Substitutions in a minibinder against a VOC domain-containing protein

The surface this binder covered belongs to a VOC domain-containing protein from Pseudomonadota. It takes in two helical stretches, where acidic side chains lie beside hydrophobic ones, along with neighbouring loops and short pieces of strand.

Target sequence: MPILGFAHYNFRASRPMLDTLRDFYIEVVGLRLGPRPPFQSFGYWLYIGERDVLHLSEARPDEVRPAQVINTFDHAAFACSDLSAFEARLNEFKIRYRRGHVPLTGQQQLFFSDPAGNGVELNFAEKDVS

Starting minibinder, 89 residues: MSEKRRELEAKLRSREGFFAAPEAGQLDEPIDAFAAFLRERGFSREEALDLILDIIERAFRPGLASRREEARYQTLSFAAVRTTRRLDQ

Predicted structure:
Amino acid sequence: MPILGFAHYNFRASRPMLDTLRDFYIEVVGLRLGPRPPFQSFGYWLYIGERDVLHLSEARPDEVRPAQVINTFDHAAFACSDLSAFEARLNEFKIRYRRGHVPLTGQQQLFFSDPAGNGVELNFAEKDVS
Amino acid sequence: MSEKRRELEAKLRSREGFFAAPEAGQLDEPIDAFAAFLRERGFSREEALDLILDIIERAFRPGLASRREEARYQTLSFAAVRTTRRLDQ
């Protein structure tokens, strides 16, 4: 029972893709760039409030990364407010997205991909749609 | 004008660009060049964005069949918006 909560998830990519992901998650998703400890590797930490929820780490030049890997991971989800403002932002950036909803509990959902092909969900509880 | 449009469309459809692992600047460079060309010809930010997005949409097949194709489309659309914002400088 010592798990205290979710901390962060991490993407690894070449520097050019890493910079594109940084800007995408700031400008489209709304995370903030924040402090990162002085690791030997290059990277960025992106924040929601005081929490560094997404880490971006540069892949080493000699790192072999498979182009195609079968895996079960599909997407990460962010809790959001103001559905119409988010739809306007996605439309401003011409991001294609799908709408969904969760039966019974009534959350509204927006689904799209980031530049690296990772799935993103924006999730709006009924009280947060407005 | 139509030669420059076809050049951009061809670069976006290029098998090397489509299937290669993209790097920053590799995805943006042809869009940046075309946006600069449009600025020299007096296009507004909105006009340039609309034209570039039309070219991007035409470069892709009807429907986005895979996560990889969707990611490439999103990358190009994101670059187009960011690049045309700089035309107001």

All structures and outcomes here were computed, and none has been checked by experiment. Each round made one or more substitutions in the best design so far and was compared with it.

Round 1. p.Tyr73Gly removed an aromatic side chain from the binder's fourth helix. The starting design had no reliable placement on the target, so the tyrosine's contacts were unknown. The predicted verdict was detrimental, and the start was retained. The variant could not be placed either, though glycine's flexibility may have weakened the helix.

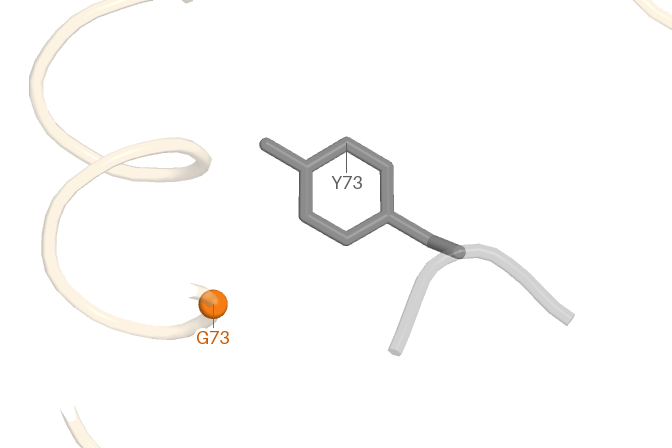
Close-up of p.Tyr73Gly with the old binder laid onto the new pose, the old side chain gray and the new one orange; target residues, blue in close-ups, are too distant to be drawn here. Dashes in these pictures mark polar contacts in a single prediction; a bond that most other predictions lack is treated as absent in the text.

Round 2. p.Glu70Lys reversed a charge on the same helix, again at a residue with no assignable partners. It appeared to impair predicted binding and was dropped. With neither version docked convincingly, no contact could explain the difference.

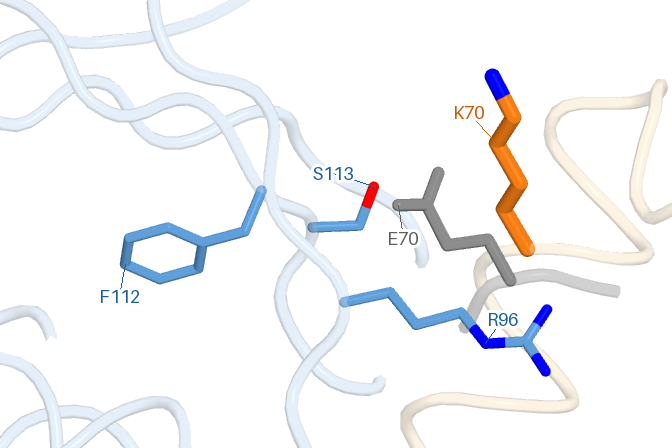
p.Glu70Lys with target Arg96, Phe112 and Ser113.

Round 3. p.Arg67Ser/p.Ser77Phe/p.Phe78Tyr removed a charge, added a ring and added a hydroxyl along the fourth helix, whose contacts were still undefined. With these installed, the design was predicted to be an inferior binder, and the start stayed. The pose remained uncertain, and no single substitution could be blamed.

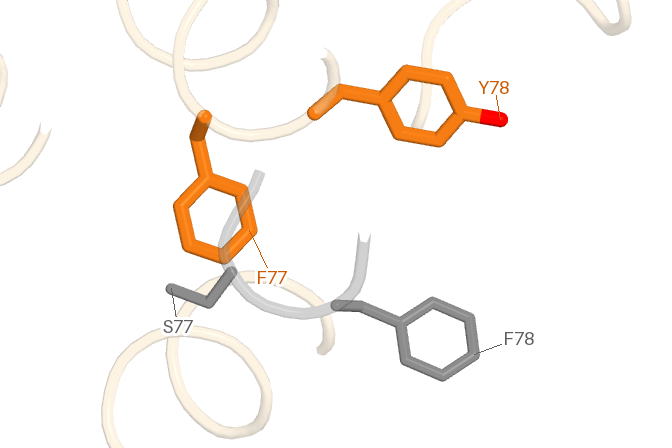
p.Phe78Tyr and p.Ser77Phe, with the old binder laid onto the new pose and no target residue near enough to draw.

Round 4. p.Leu53Ile moved the branch point of a hydrophobic side chain in the binder's third helix, where the leucine had no known partner. Under this variant, the modelled interaction was favoured, and it became the best design so far. The binder now took a definite pose, with Ile53 against target Lys94. Isoleucine's shape may have better suited the hydrocarbon stem of that lysine, or the packing of the binder's own helices.

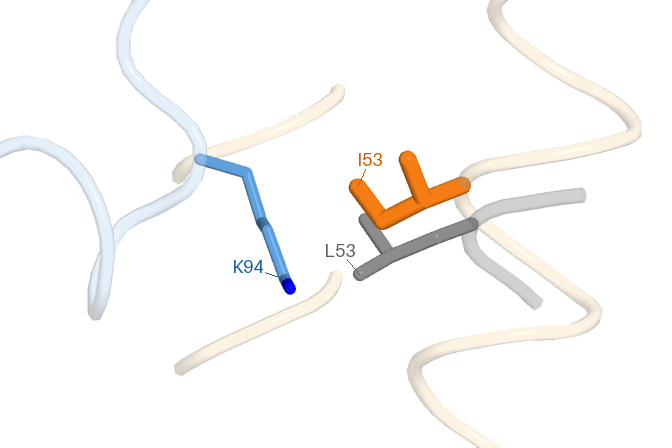
p.Leu53Ile beside target Lys94.

Round 5. p.Ala24Ile/p.Gln74Thr altered a binder loop and the fourth helix. Ala24 had rested on target Met17, while Gln74 had lain against target Ile95 and Ser113 and hydrogen-bonded to the Arg96 backbone. I'd call the pair a big winner for predicted binding, and both were carried forward. Ile24 reached target Thr20 as well as Met17. Thr74 nestled among target Phe24, Ser113, Asp114 and Pro115 and hydrogen-bonded to the Ser113 backbone. Binder Arg82 gained a salt bridge to target Glu27, while binder Glu70 lost its bonds to target Arg98 and Ser113, and binder Tyr73 its bond to the target's Lys94 backbone. Closer packing probably outweighed those losses, though neither substitution was tried alone.

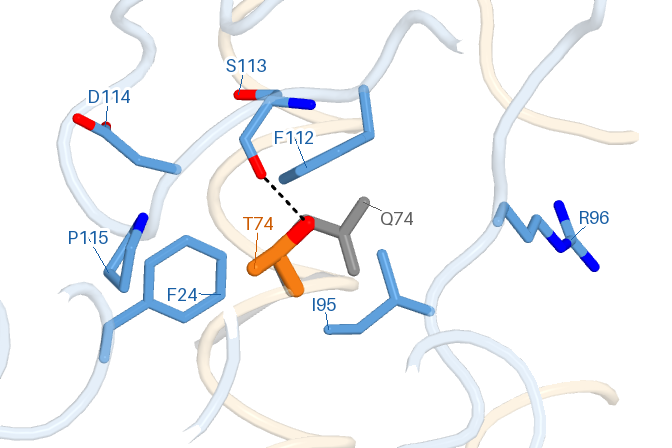
p.Gln74Thr among target Phe24, Ile95, Arg96 and Phe112 through Pro115.

Round 6. p.Glu70Trp/p.Ala71Ser/p.Phe78Ile all fell in the fourth helix. Glu70 had grazed target Ser113, and Ala71 the target's Ser113 to Gly117 stretch, whereas Phe78 had packed against target Asp23, Phe24, Glu27, Val28 and Phe93. The computed verdict was strongly detrimental, and the set was discarded. No dependable pose remained. Isoleucine plausibly could not fill the ring's largely hydrophobic seat, but the other two changes may have contributed.

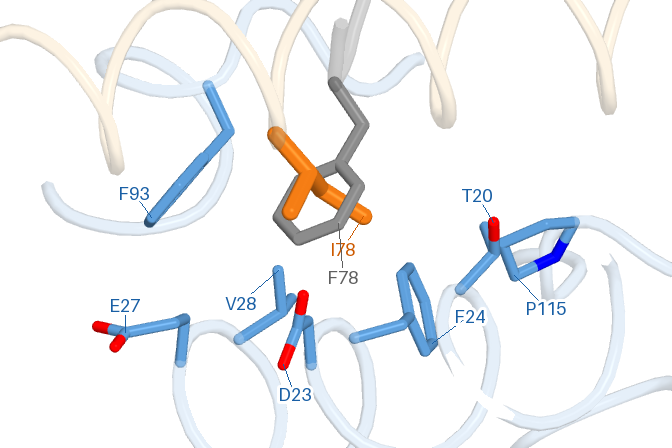
p.Phe78Ile with target residues including Asp23, Phe24, Glu27, Val28 and Phe93.

Round 7. p.Glu23Lys/p.Glu57His replaced two binder acids. Glu23, in the loop, had no lasting target contact, and Glu57, in the third helix, only brushed target Arg96. The pair appeared to impair modelled binding and was not kept. Neither new residue held a contact. Removing a negative charge near that arginine may have cost some attraction.

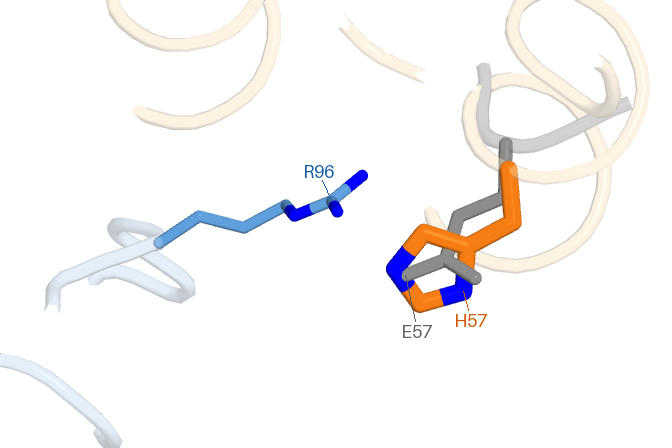
p.Glu57His beside target Arg96.

Round 8. p.Leu49Tyr/p.Phe78Arg/p.Arg82Phe changed three contacting residues. Leu49, in the third helix, had leaned on target Lys94, Phe78 had occupied the patch around target Phe24 and Phe93, and Arg82 had formed salt bridges with target Asp23 and Glu27. With these installed, the binder was predicted to be far inferior, and all were dropped. It could no longer be placed reliably. Putting a charge at a hydrophobic patch and a ring beside two acids probably mismatched both sites.

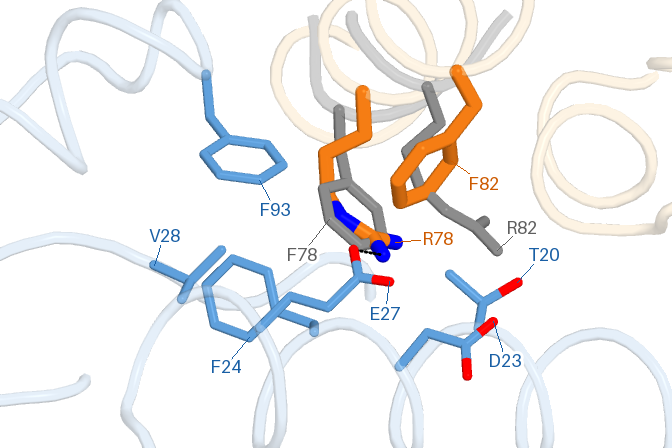
p.Phe78Arg and p.Arg82Phe with target Thr20, Asp23, Phe24, Glu27, Val28 and Phe93.

Round 9. p.Ile24Val/p.Arg85Ile shortened the loop residue touching target Met17 and Thr20, and replaced a fourth-helix arginine that paired with target Glu92 and lay on Phe93. Under this variant, the predicted interaction was heavily disfavoured, so it was set aside. Its pose was unresolved. Isoleucine offers neither arginine's charge nor its reach, which may have mattered, as may the smaller loop side chain.

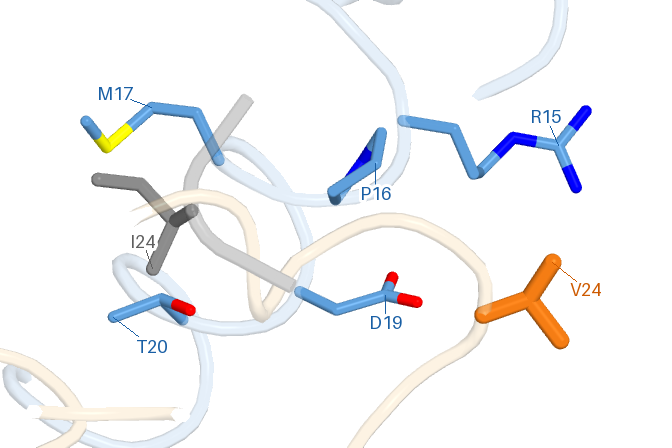
p.Ile24Val, laid onto the earlier design's pose, with target Arg15, Pro16, Met17, Asp19 and Thr20.

Round 10. p.Gln26Tyr put a ring at a binder loop position that had no consistent target partner. I'd call it a loser for predicted binding, and the round 5 design remained in place. The tyrosine found no consistent partner either, so the contacts did not explain the decline.

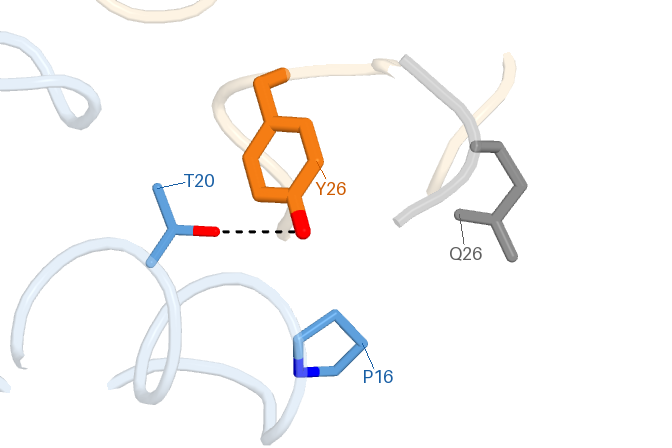
p.Gln26Tyr with target Pro16 and Thr20, the old binder laid onto the new pose.

Round 11. p.Arg82Trp replaced only the fourth-helix arginine that bridged target Asp23 and Glu27. The predicted verdict was severely detrimental, and the arginine stayed. The variant had no trustworthy pose. Tryptophan cannot form salt bridges, and its rigid bulk probably fitted poorly beside these acids.

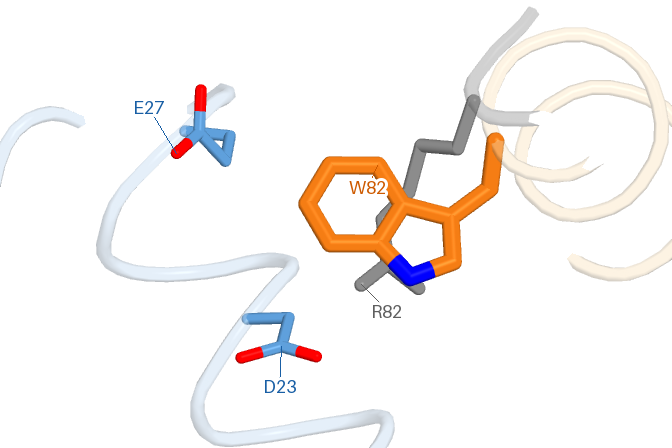
p.Arg82Trp with target Asp23 and Glu27.

Round 12. p.Glu23Asn/p.Glu70Asn neutralised two binder acids, the first without a regular contact and the second just reaching target Ser113. The pair appeared to impair predicted binding greatly and was rejected. Asn23 settled against target Pro16, Asn70 still skimmed target Ser113, and binder Ala71 gained packing with target Ala116. However, binder Leu64 left target Arg96, and binder Arg67 lost its hydrogen bond to the target's Asp74 backbone. The cost may therefore have come indirectly, through a shift in how the binder sat.

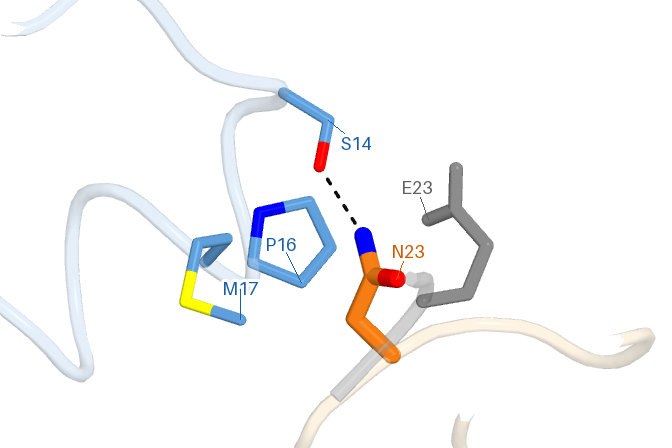
p.Glu23Asn with target Ser14, Pro16 and Met17.

Round 13. p.Gln26Tyr/p.Leu27Ser/p.Glu57Asp changed two loop residues with no persistent target contacts and shortened the acid that brushed target Arg96. With these installed, the design was predicted to be a superior binder and became the best design so far. Asp57 formed a salt bridge with target Arg96, Ser27 packed against target Asp19, and the Tyr26 backbone hydrogen-bonded to target Thr20. Binder Ile24 gained a backbone-to-backbone bond with target Met17, although binder Arg82 lost its bridge to target Glu27. Since p.Gln26Tyr alone had fared worse, the gain probably depended on the shorter acid, a loop resettled around Ser27, or both.

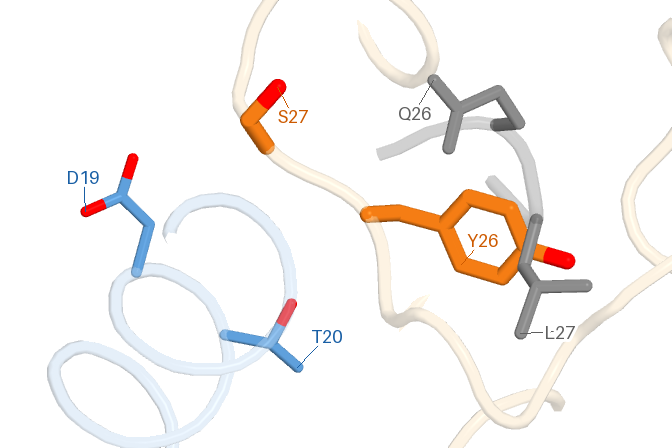
p.Leu27Ser and p.Gln26Tyr with target Asp19 and Thr20, the old binder laid onto the new pose.

Round 14. p.Asp57Trp/p.Arg82Ser replaced the binder's salt-bridge partners for target Arg96 and Asp23, respectively. Under this variant, the computed interaction was disfavoured, and neither change was kept. Trp57 lay against target Arg96, Ser82 held no contact, and binder Tyr26 gained packing on target Thr20. The added packing apparently did not repay the lost charge pairing.

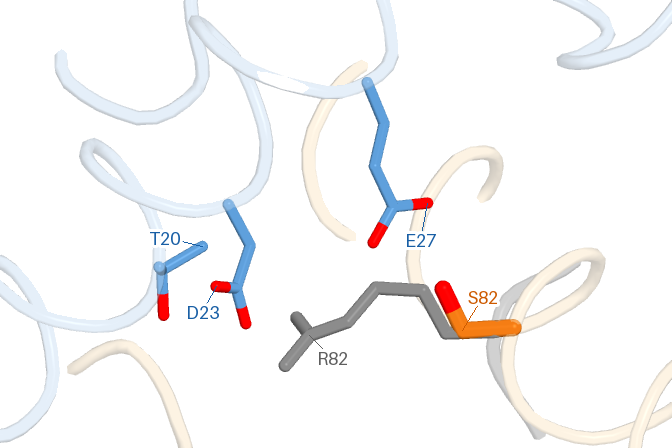
p.Arg82Ser with target Thr20, Asp23 and Glu27.

Round 15. p.Tyr73Asp exchanged a fourth-helix ring lying against target Arg96 for a short acid. I'd call it a heavy loser for predicted binding, and it was dropped. The binder lost its defined placement. Although aspartate complements arginine in charge, this position seemed to need the broad packing surface of a ring, and aspartate is also a poor helix former.

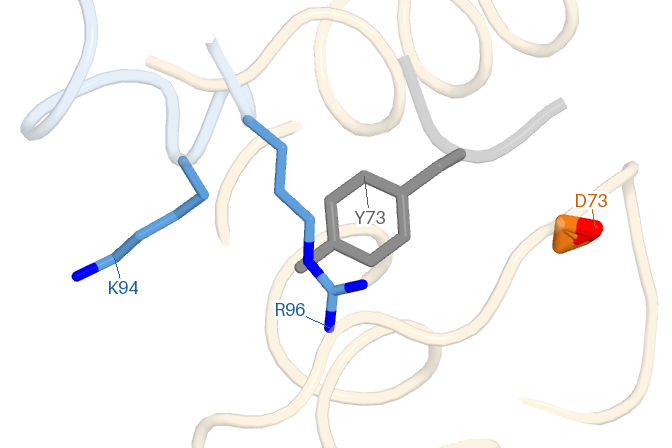
p.Tyr73Asp, laid onto the earlier design's pose, with target Lys94 and Arg96.

Round 16. p.Asp57Ser/p.Ala71Leu replaced the acid paired with target Arg96 and enlarged the alanine that skimmed target Ser113 to Gly117. The modelled verdict was strongly detrimental, so the round 13 design stood. Ser57 hardly reached target Arg96, and Leu71 pressed on target Gly117. Binder Pro62 replaced Leu64 against target Arg96, and binder Tyr73 regained its bond to the target's Lys94 backbone, but binder Arg67 lost its hydrogen bond and salt bridge to target Asp74. Leucine may have nudged the helix aside, compounding the loss of the acid.

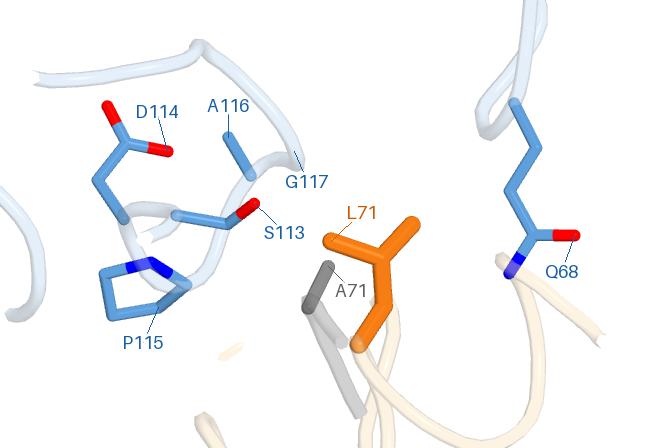
p.Ala71Leu with target Gln68 and Ser113 through Gly117.

Round 17. p.Gly25Asn/p.Asp57Glu/p.Arg85Pro altered a loop glycine lightly touching target Pro16, Met17 and Thr20, the acid bridging target Arg96, and the arginine on target Glu92 and Phe93. The set appeared to impair predicted binding sharply and was discarded. No clear pose emerged. Proline was a likely contributor, since it disrupts helices and cannot pair with an acid, but its effect was not isolated.

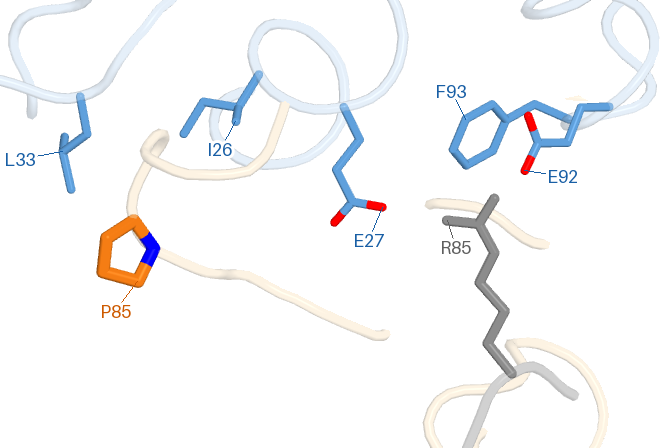
p.Arg85Pro, laid onto the earlier design's pose, with target Ile26, Glu27, Leu33, Glu92 and Phe93.

Round 18. p.Tyr73Val put a small, branched hydrophobic side chain in place of the ring on target Arg96. With it installed, the binder was expected to be far inferior, and tyrosine was retained. The variant could not be docked with confidence. Together with the glycine and aspartate results, this suggested a need for the ring's reach and flat face, although all three replacements also suit helices rather poorly.

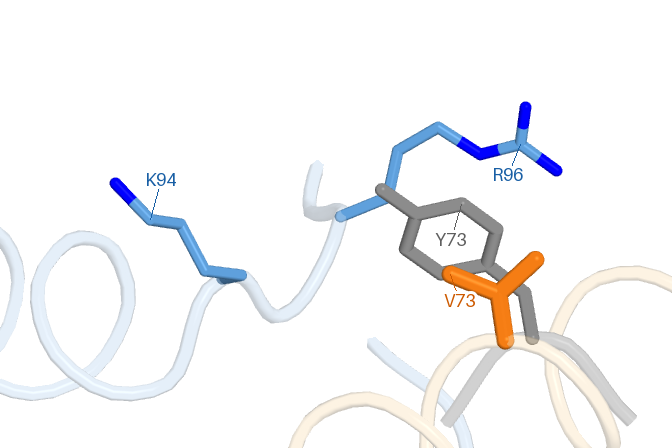
p.Tyr73Val with target Lys94 and Arg96.

Round 19. p.Glu23Trp/p.Ala71Val enlarged two binder residues in light contact, Glu23 with target Met17 and Ala71 with target Ser113 to Gly117. Under this variant, the predicted interaction was strongly disfavoured, and it was not kept. Trp23 grazed target Pro16, and Val71 packed against target Pro115 and Gly117. Binder Tyr26 gained packing on target Met17 and Thr20, as did binder Phe78 on that threonine. However, binder Ile24 and Thr74 lost their hydrogen bonds to the target backbone, and binder Arg67 no longer packed against target Gly117. The extra bulk may have pushed these partners out of alignment.

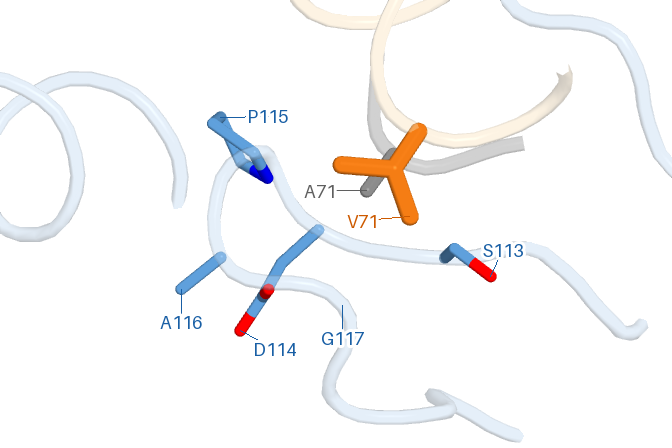
p.Ala71Val with target Ser113 through Gly117.

The best design overall came from round 13 and carried p.Ala24Ile/p.Gln26Tyr/p.Leu27Ser/p.Leu53Ile/p.Glu57Asp/p.Gln74Thr. It was predicted to bind far better than the start, with a confidently modelled interface.

Final sequence: MSEKRRELEAKLRSREGFFAAPEIGYSDEPIDAFAAFLRERGFSREEALDLIIDIIDRAFRPGLASRREEARYTTLSFAAVRTTRRLDQ

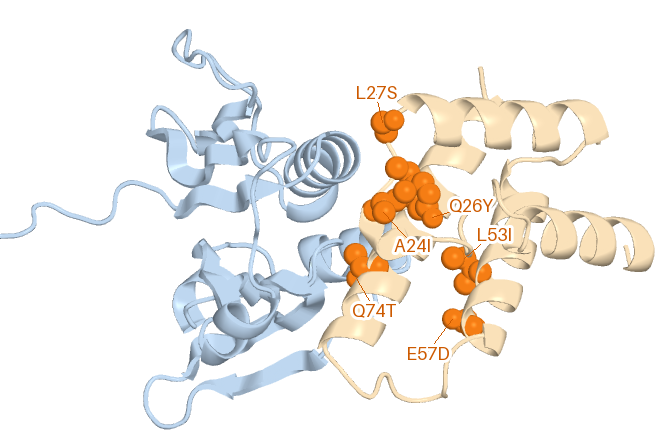
The whole final complex, with the target pale blue, the binder pale orange and side chains that differ from the start as orange spheres.

Against this target, the predictions favoured an interface carried by the binder's fourth helix. At its centre were an aromatic Phe78 on target Phe24, Val28 and Phe93, a compact Thr74 bonded to the target's Ser113 backbone, and the Tyr73 ring on target Arg96. Binder Thr75 and Ser77 added hydrogen bonds to the target backbone at Pro115 and Lys94. Aliphatic side chains flanked this core, with binder Val81 on target Phe93 and binder Leu49 and Ile53 on target Lys94.

Around the edge, the predictions favoured complementary charges: binder Arg67, Arg82 and Arg85 facing target Asp74, Asp23 and Glu92, respectively, and binder Asp57 facing target Arg96. The binder loop from Ile24 to Ser27 held the target's Met17 to Thr20 stretch, largely through backbone hydrogen bonds. Binder Asp28 remained near the like charge of target Asp23, a possible weakness that no round tested.

The clearest things to avoid were a small replacement for binder Tyr73 and a bulky aromatic in place of binder Arg82. The predictions also favoured keeping binder Ala71 small and leaving Phe78 and Arg85 intact, though that evidence came only from combined substitutions. Variants that gained packing while giving up the final design's salt bridges or backbone hydrogen bonds were predicted to bind less well.